The target is DNA polymerase III subunit chi, from Pseudomonadota.

Target sequence: MTEVAFHFGAPNKLEYAGRLLRKAVGRGARLVVLGSHELVRRLDSHLWAQSPTEFLAHCVDGDPLASRSPVVLVTALRADWSSDRVLLNLSDAVPDGFDRFDRVIEVVSHDEEDRMAARARWKHYAQQGIAIQKHDLNLKGAA

Starting minibinder sequence: NNNKKTRAFVFIKEKGGKWYATIIKVETVDGVITIKPLGPQLIADTQAEIRKAALERVLKKMKQ

All structures and binding outcomes described here are computed, and none has been measured.

## Candidate 1: R7H/L55V/L59T

With R7H/L55V/L59T, the binder is far less likely to bind, by the model, than the starting design, which remains the baseline. In that design, R7 rests against target E54, L55 against target F55, A57, H58 and L65, and L59 against target R68 and S69. The variant cannot be placed reliably. Shortening both helix leucines may cost nonpolar contact, but the three effects cannot be separated.

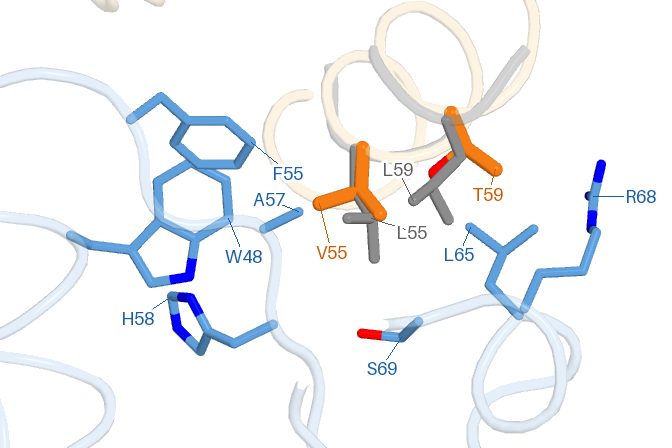
L55V/L59T overlaid on the baseline pose near target F55, L65 and R68, with old side chains gray, new ones orange and target residues blue. Throughout, dashed lines are the polar contacts of just the one model drawn; the description keeps to bonds found in a majority of the models.

## Candidate 2: R7Y/R51W/A54F

R7Y/R51W/A54F also makes predicted binding far less likely. In the baseline, binder R7 and R51 lie against target E54 and W48 respectively, while binder A54 has no lasting contact. Three new aromatic rings may be hard to accommodate, though there is no dependable pose to confirm this.

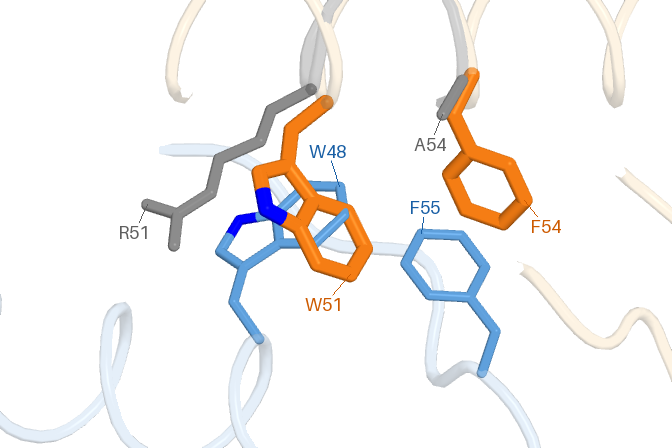
R51W/A54F overlaid on the baseline pose, beside target W48 and F55.

## Candidate 3: K60N

The helix substitution K60N is more likely to bind, by the model, and becomes the baseline. The lysine has no steady partner, whereas the asparagine hydrogen-bonds to target R68. Binder L59 also gains contact with target L65, although binder L55 loses target H58 and binder E56 loses its salt bridge to R68. Replacing a positive charge near an arginine with a hydrogen-bond acceptor plausibly outweighs those losses.

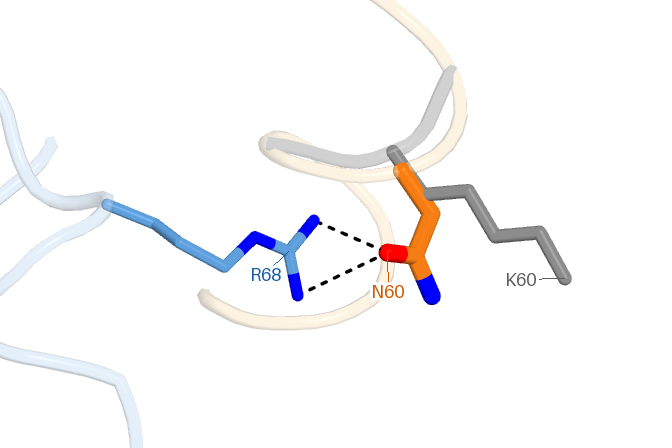
K60N beside target R68.

## Candidate 4: K25L/K52F/K63E

Adding K25L/K52F/K63E raises the modelled likelihood of binding, and all three are carried forward. On the binder's helix, K52 only grazes target D63 and L65, while F52 settles against D63, P64 and L65. Binder E63 forms a salt bridge with target R68, where the lysine had no stable contact. Position 25, on the binder's second strand, stays out of the interface. Either new interaction could help, but this candidate isolates neither.

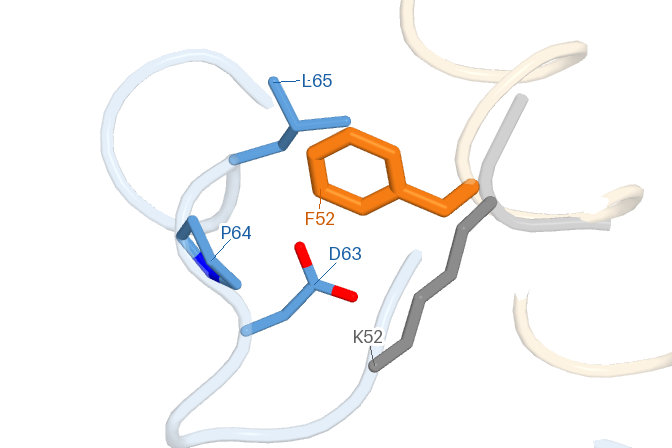
K52F with target D63, P64 and L65.

## Candidate 5: F11V/L55M/E56N

By the model, F11V/L55M/E56N is far less likely to bind. Binder position 11 loses its faint contact with target S51. M55 keeps the leucine's partners and adds target W48 and H58, while N56 trades contact with target L65 for a hydrogen bond to target R68. These contacts do not readily explain so large a drop.

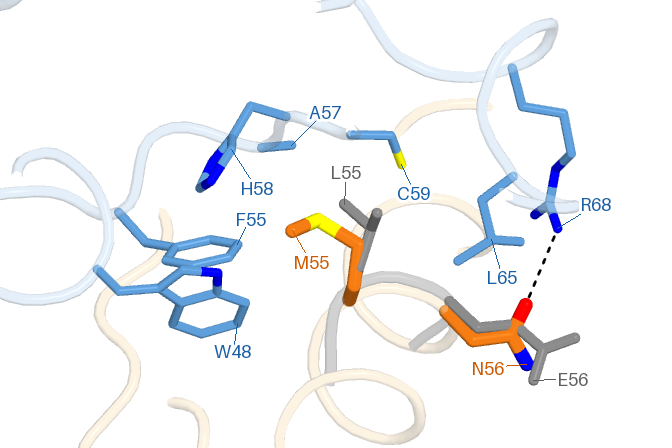
L55M/E56N among target W48, F55, H58, L65 and R68.

## Candidate 6: F11I/L55V/N60S

Binding is predicted to be less likely with F11I/L55V/N60S. Binder I11 has no steady contact, V55 gives up target A57 and picks up W48, and S60 preserves the hydrogen bond to target R68. Valine is shorter than leucine and less suited to a helix, which may contribute, but the other substitutions could matter too.

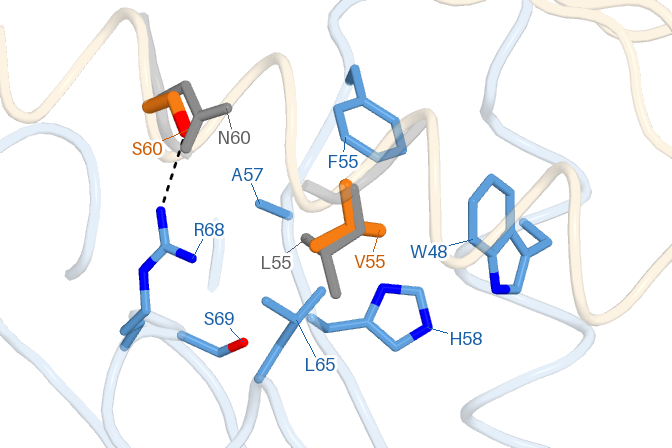
L55V/N60S with target W48, F55, A57, L65 and R68.

## Candidate 7: F11V/R51S/E63D

The combination F11V/R51S/E63D is far less likely to bind, by the model, and yields no trustworthy pose. It shortens three binder side chains: F11, which brushes target S51; R51, which lies against target W48; and E63, which pairs with target R68. Lost reach at any of them could be responsible.

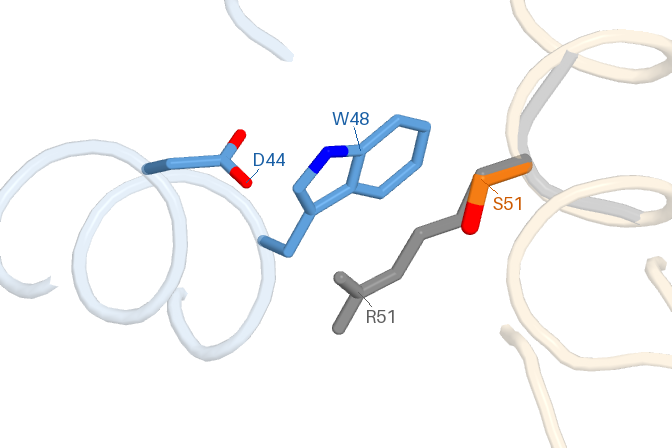
R51S overlaid on the baseline pose, near target D44 and W48.

## Candidate 8: I12W

I12W, on the binder's first strand, lowers the computed likelihood of binding. Like the isoleucine, the tryptophan sits against target W48, and it adds a hydrogen bond to that residue's backbone and a contact with target Q50. However, binder L55 loses touch with target F55. The large ring may gain local contacts at the expense of the fit elsewhere.

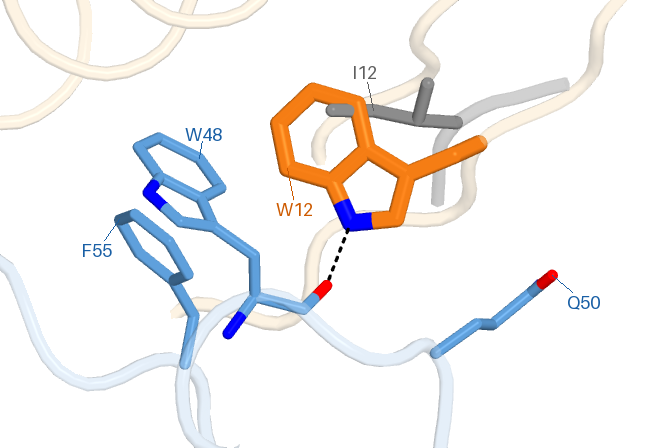
I12W with target W48, Q50 and F55.

## Candidate 9: L55Y

L55Y alone leaves the binder far less likely to bind in the model. The leucine nestles among target F55, A57 and L65, and with tyrosine no reliable arrangement emerges. This nonpolar patch probably cannot accept a rigid, longer side chain tipped with a hydroxyl.

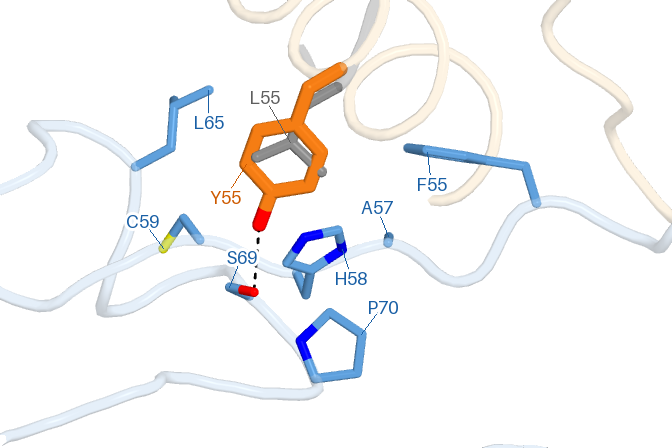
L55Y with target F55, A57, H58 and L65.

## Candidate 10: F52K

F52K restores the starting lysine and is about as likely to bind, by the model, so the baseline keeps F52. Close packing against target D63, P64 and L65 fades to a light touch. The ring therefore seems dispensable, suggesting that candidate 4 owes more to K63E or K25L. Of those, only K63E makes a target contact.

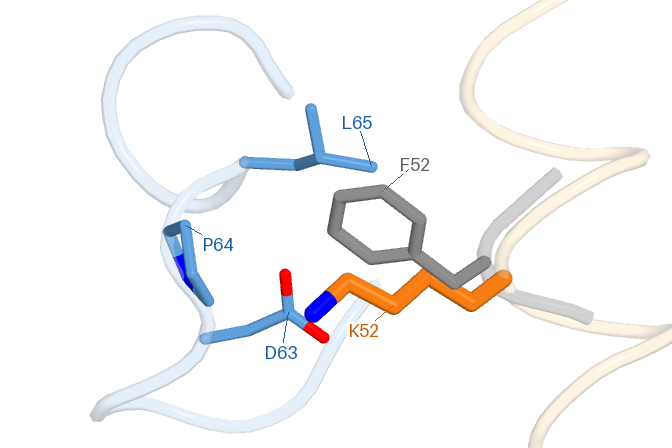
F52K beside target D63, P64 and L65.

## Candidate 11: I35V

With I35V, the predicted chance of binding is essentially unchanged, and the baseline stands. Neither side chain at this position on the binder's third strand has a steady target contact, which fits the neutral result.

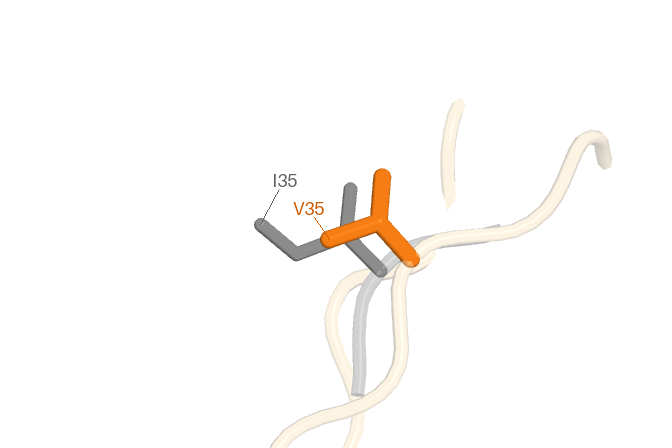
I35V, with no target residue near enough to draw.

## Candidate 12: N60D

The model finds N60D about as likely to bind as the baseline, so N60 stays. The hydrogen bond to target R68 becomes a salt bridge. A neutral polar partner appears sufficient, perhaps because binder E63 already offers that arginine a negative charge.

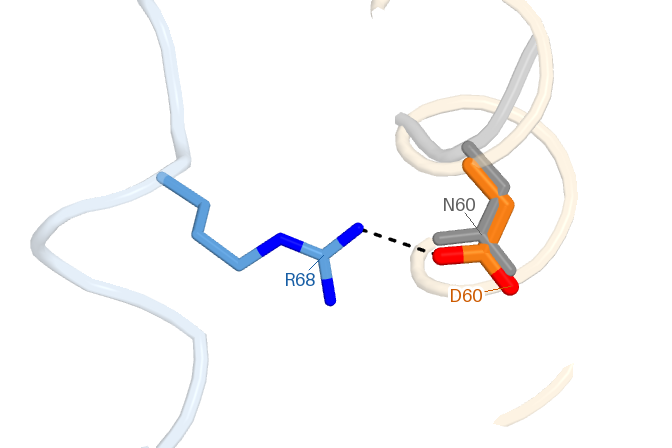
N60D beside target R68.

## Candidate 13: V10S

V10S makes the design less likely to bind, by the model. On the binder's first strand, the serine still touches target F55 and gains a backbone hydrogen bond to target S51. A small polar side chain probably covers the aromatic ring less well than valine does, and the added bond does not appear to compensate.

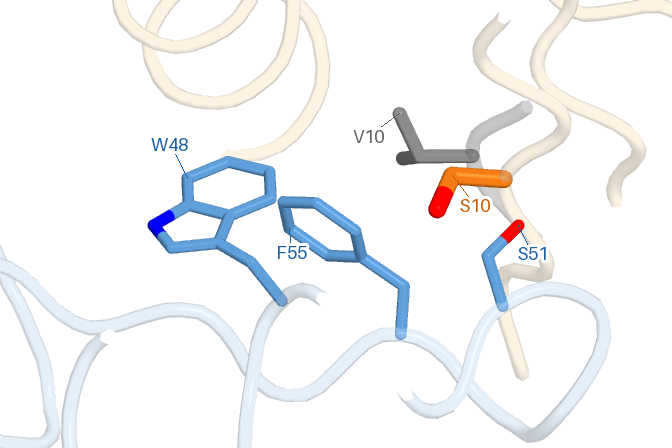
V10S with target W48, S51 and F55.

## Candidate 14: R7E

Reversing a charge with R7E leaves the modelled likelihood of binding about the same, and R7 is retained. Both side chains lie against target E54, although glutamate brings a like charge close to it. Charge pairing seems to matter little at this end of the binder's strand.

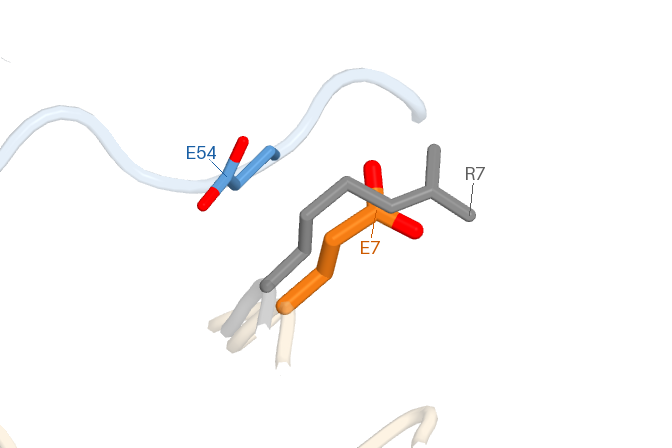
R7E next to target E54.

## Candidate 15: L59Y

Carrying L59Y, the binder is predicted to be far less likely to bind. The tyrosine keeps the leucine's contacts with target L65, R68 and S69, adds A57 and P70, and hydrogen-bonds to S69. Elsewhere, binder L55 gains target W48, but binder V58 loses target F55. As with I12W, extra bulk may disturb the packing around that target phenylalanine.

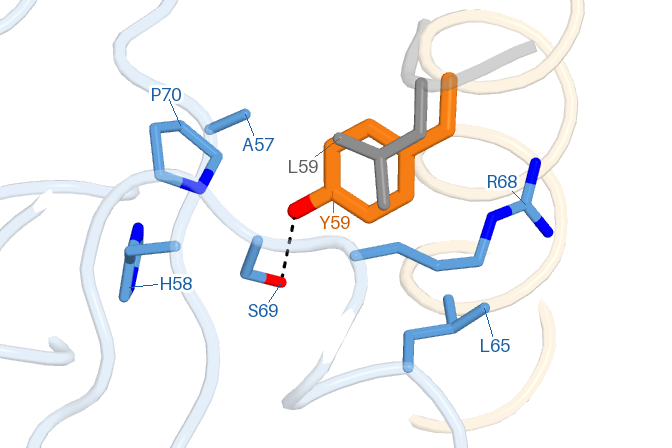
L59Y among target A57, L65, R68, S69 and P70.

## Candidate 16: F9K

F9K is more likely to bind, according to the model, and joins the baseline. The phenylalanine presses against target P52, T53 and E54, whereas the lysine only skims target S51, P52, T53 and F55. Next door, binder V10 gains a backbone hydrogen bond to target S51. Removing the ring may let the strand settle better, making the bond seen with V10S while keeping the valine.

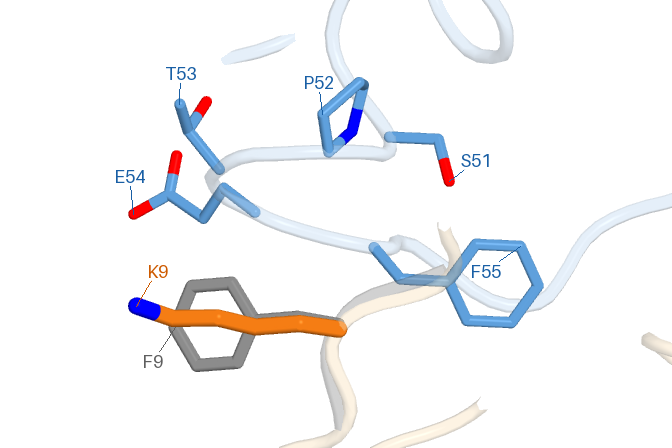
F9K alongside target S51, P52, T53, E54 and F55.

## Candidate 17: R51L

With R51L, binding becomes far less likely by the model. The binder's arginine lies against target W48, and the leucine variant has no convincing placement. Arginine can lay its flat, positive end on an aromatic ring, which leucine cannot imitate. That inference also fits the combinations containing R51W and R51S.

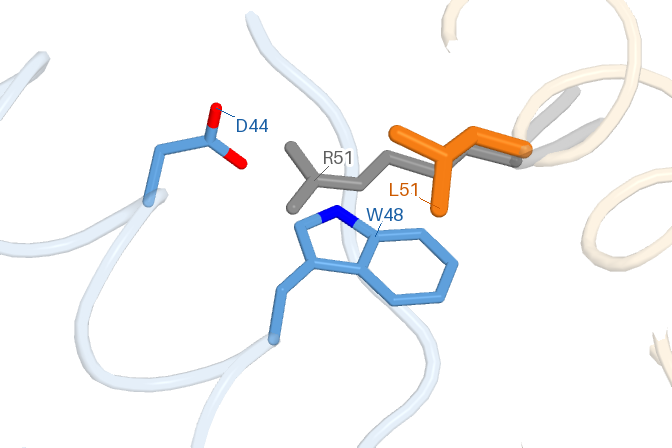
R51L overlaid on the baseline pose, near target D44 and W48.

## What the predictions favor

The best design overall is candidate 16, carrying F9K/K25L/K52F/K60N/K63E. By the model, it is far more likely to bind than the starting design.

Final sequence: NNNKKTRAKVFIKEKGGKWYATIILVETVDGVITIKPLGPQLIADTQAEIRFAALERVLNKMEQ

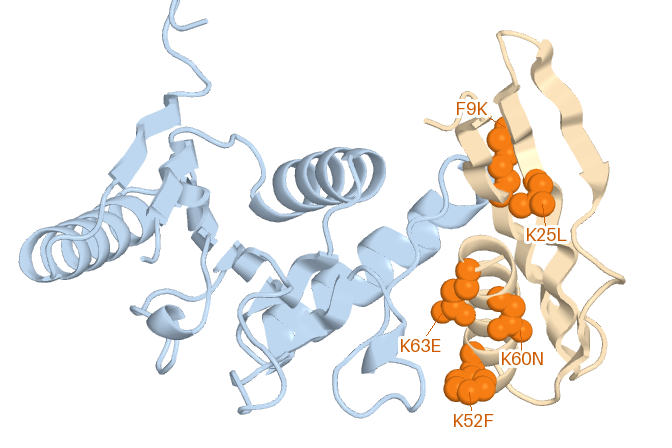
The final complex, with the target pale blue, the binder pale orange and side chains that differ from the start as orange spheres.

The predictions favor a binder whose first strand and helix meet around target F55. Binder A8 pairs with its backbone, while V10, L55 and V58 supply modest nonpolar side chains. Binder L55 and L59 extend that surface to target L65. Target W48 is best served by isoleucine at binder position 12 and arginine at 51. Lysine is preferred to phenylalanine at binder position 9, possibly because it allows the V10 backbone bond to target S51. Binder F11 rests on target P52 in the final design, but its contribution is never isolated.

Near target R68, the model favors polar or acidic partners over lysine: asparagine or aspartate at binder position 60, and probably glutamate at 63. Binder positions 7, 35 and 52 tolerate the single substitutions tried.

The changes to avoid are replacing binder R51, putting serine at 10, and introducing large aromatics at 12, 55 or 59. Additional contacts do not appear to pay when they loosen the packing around target F55.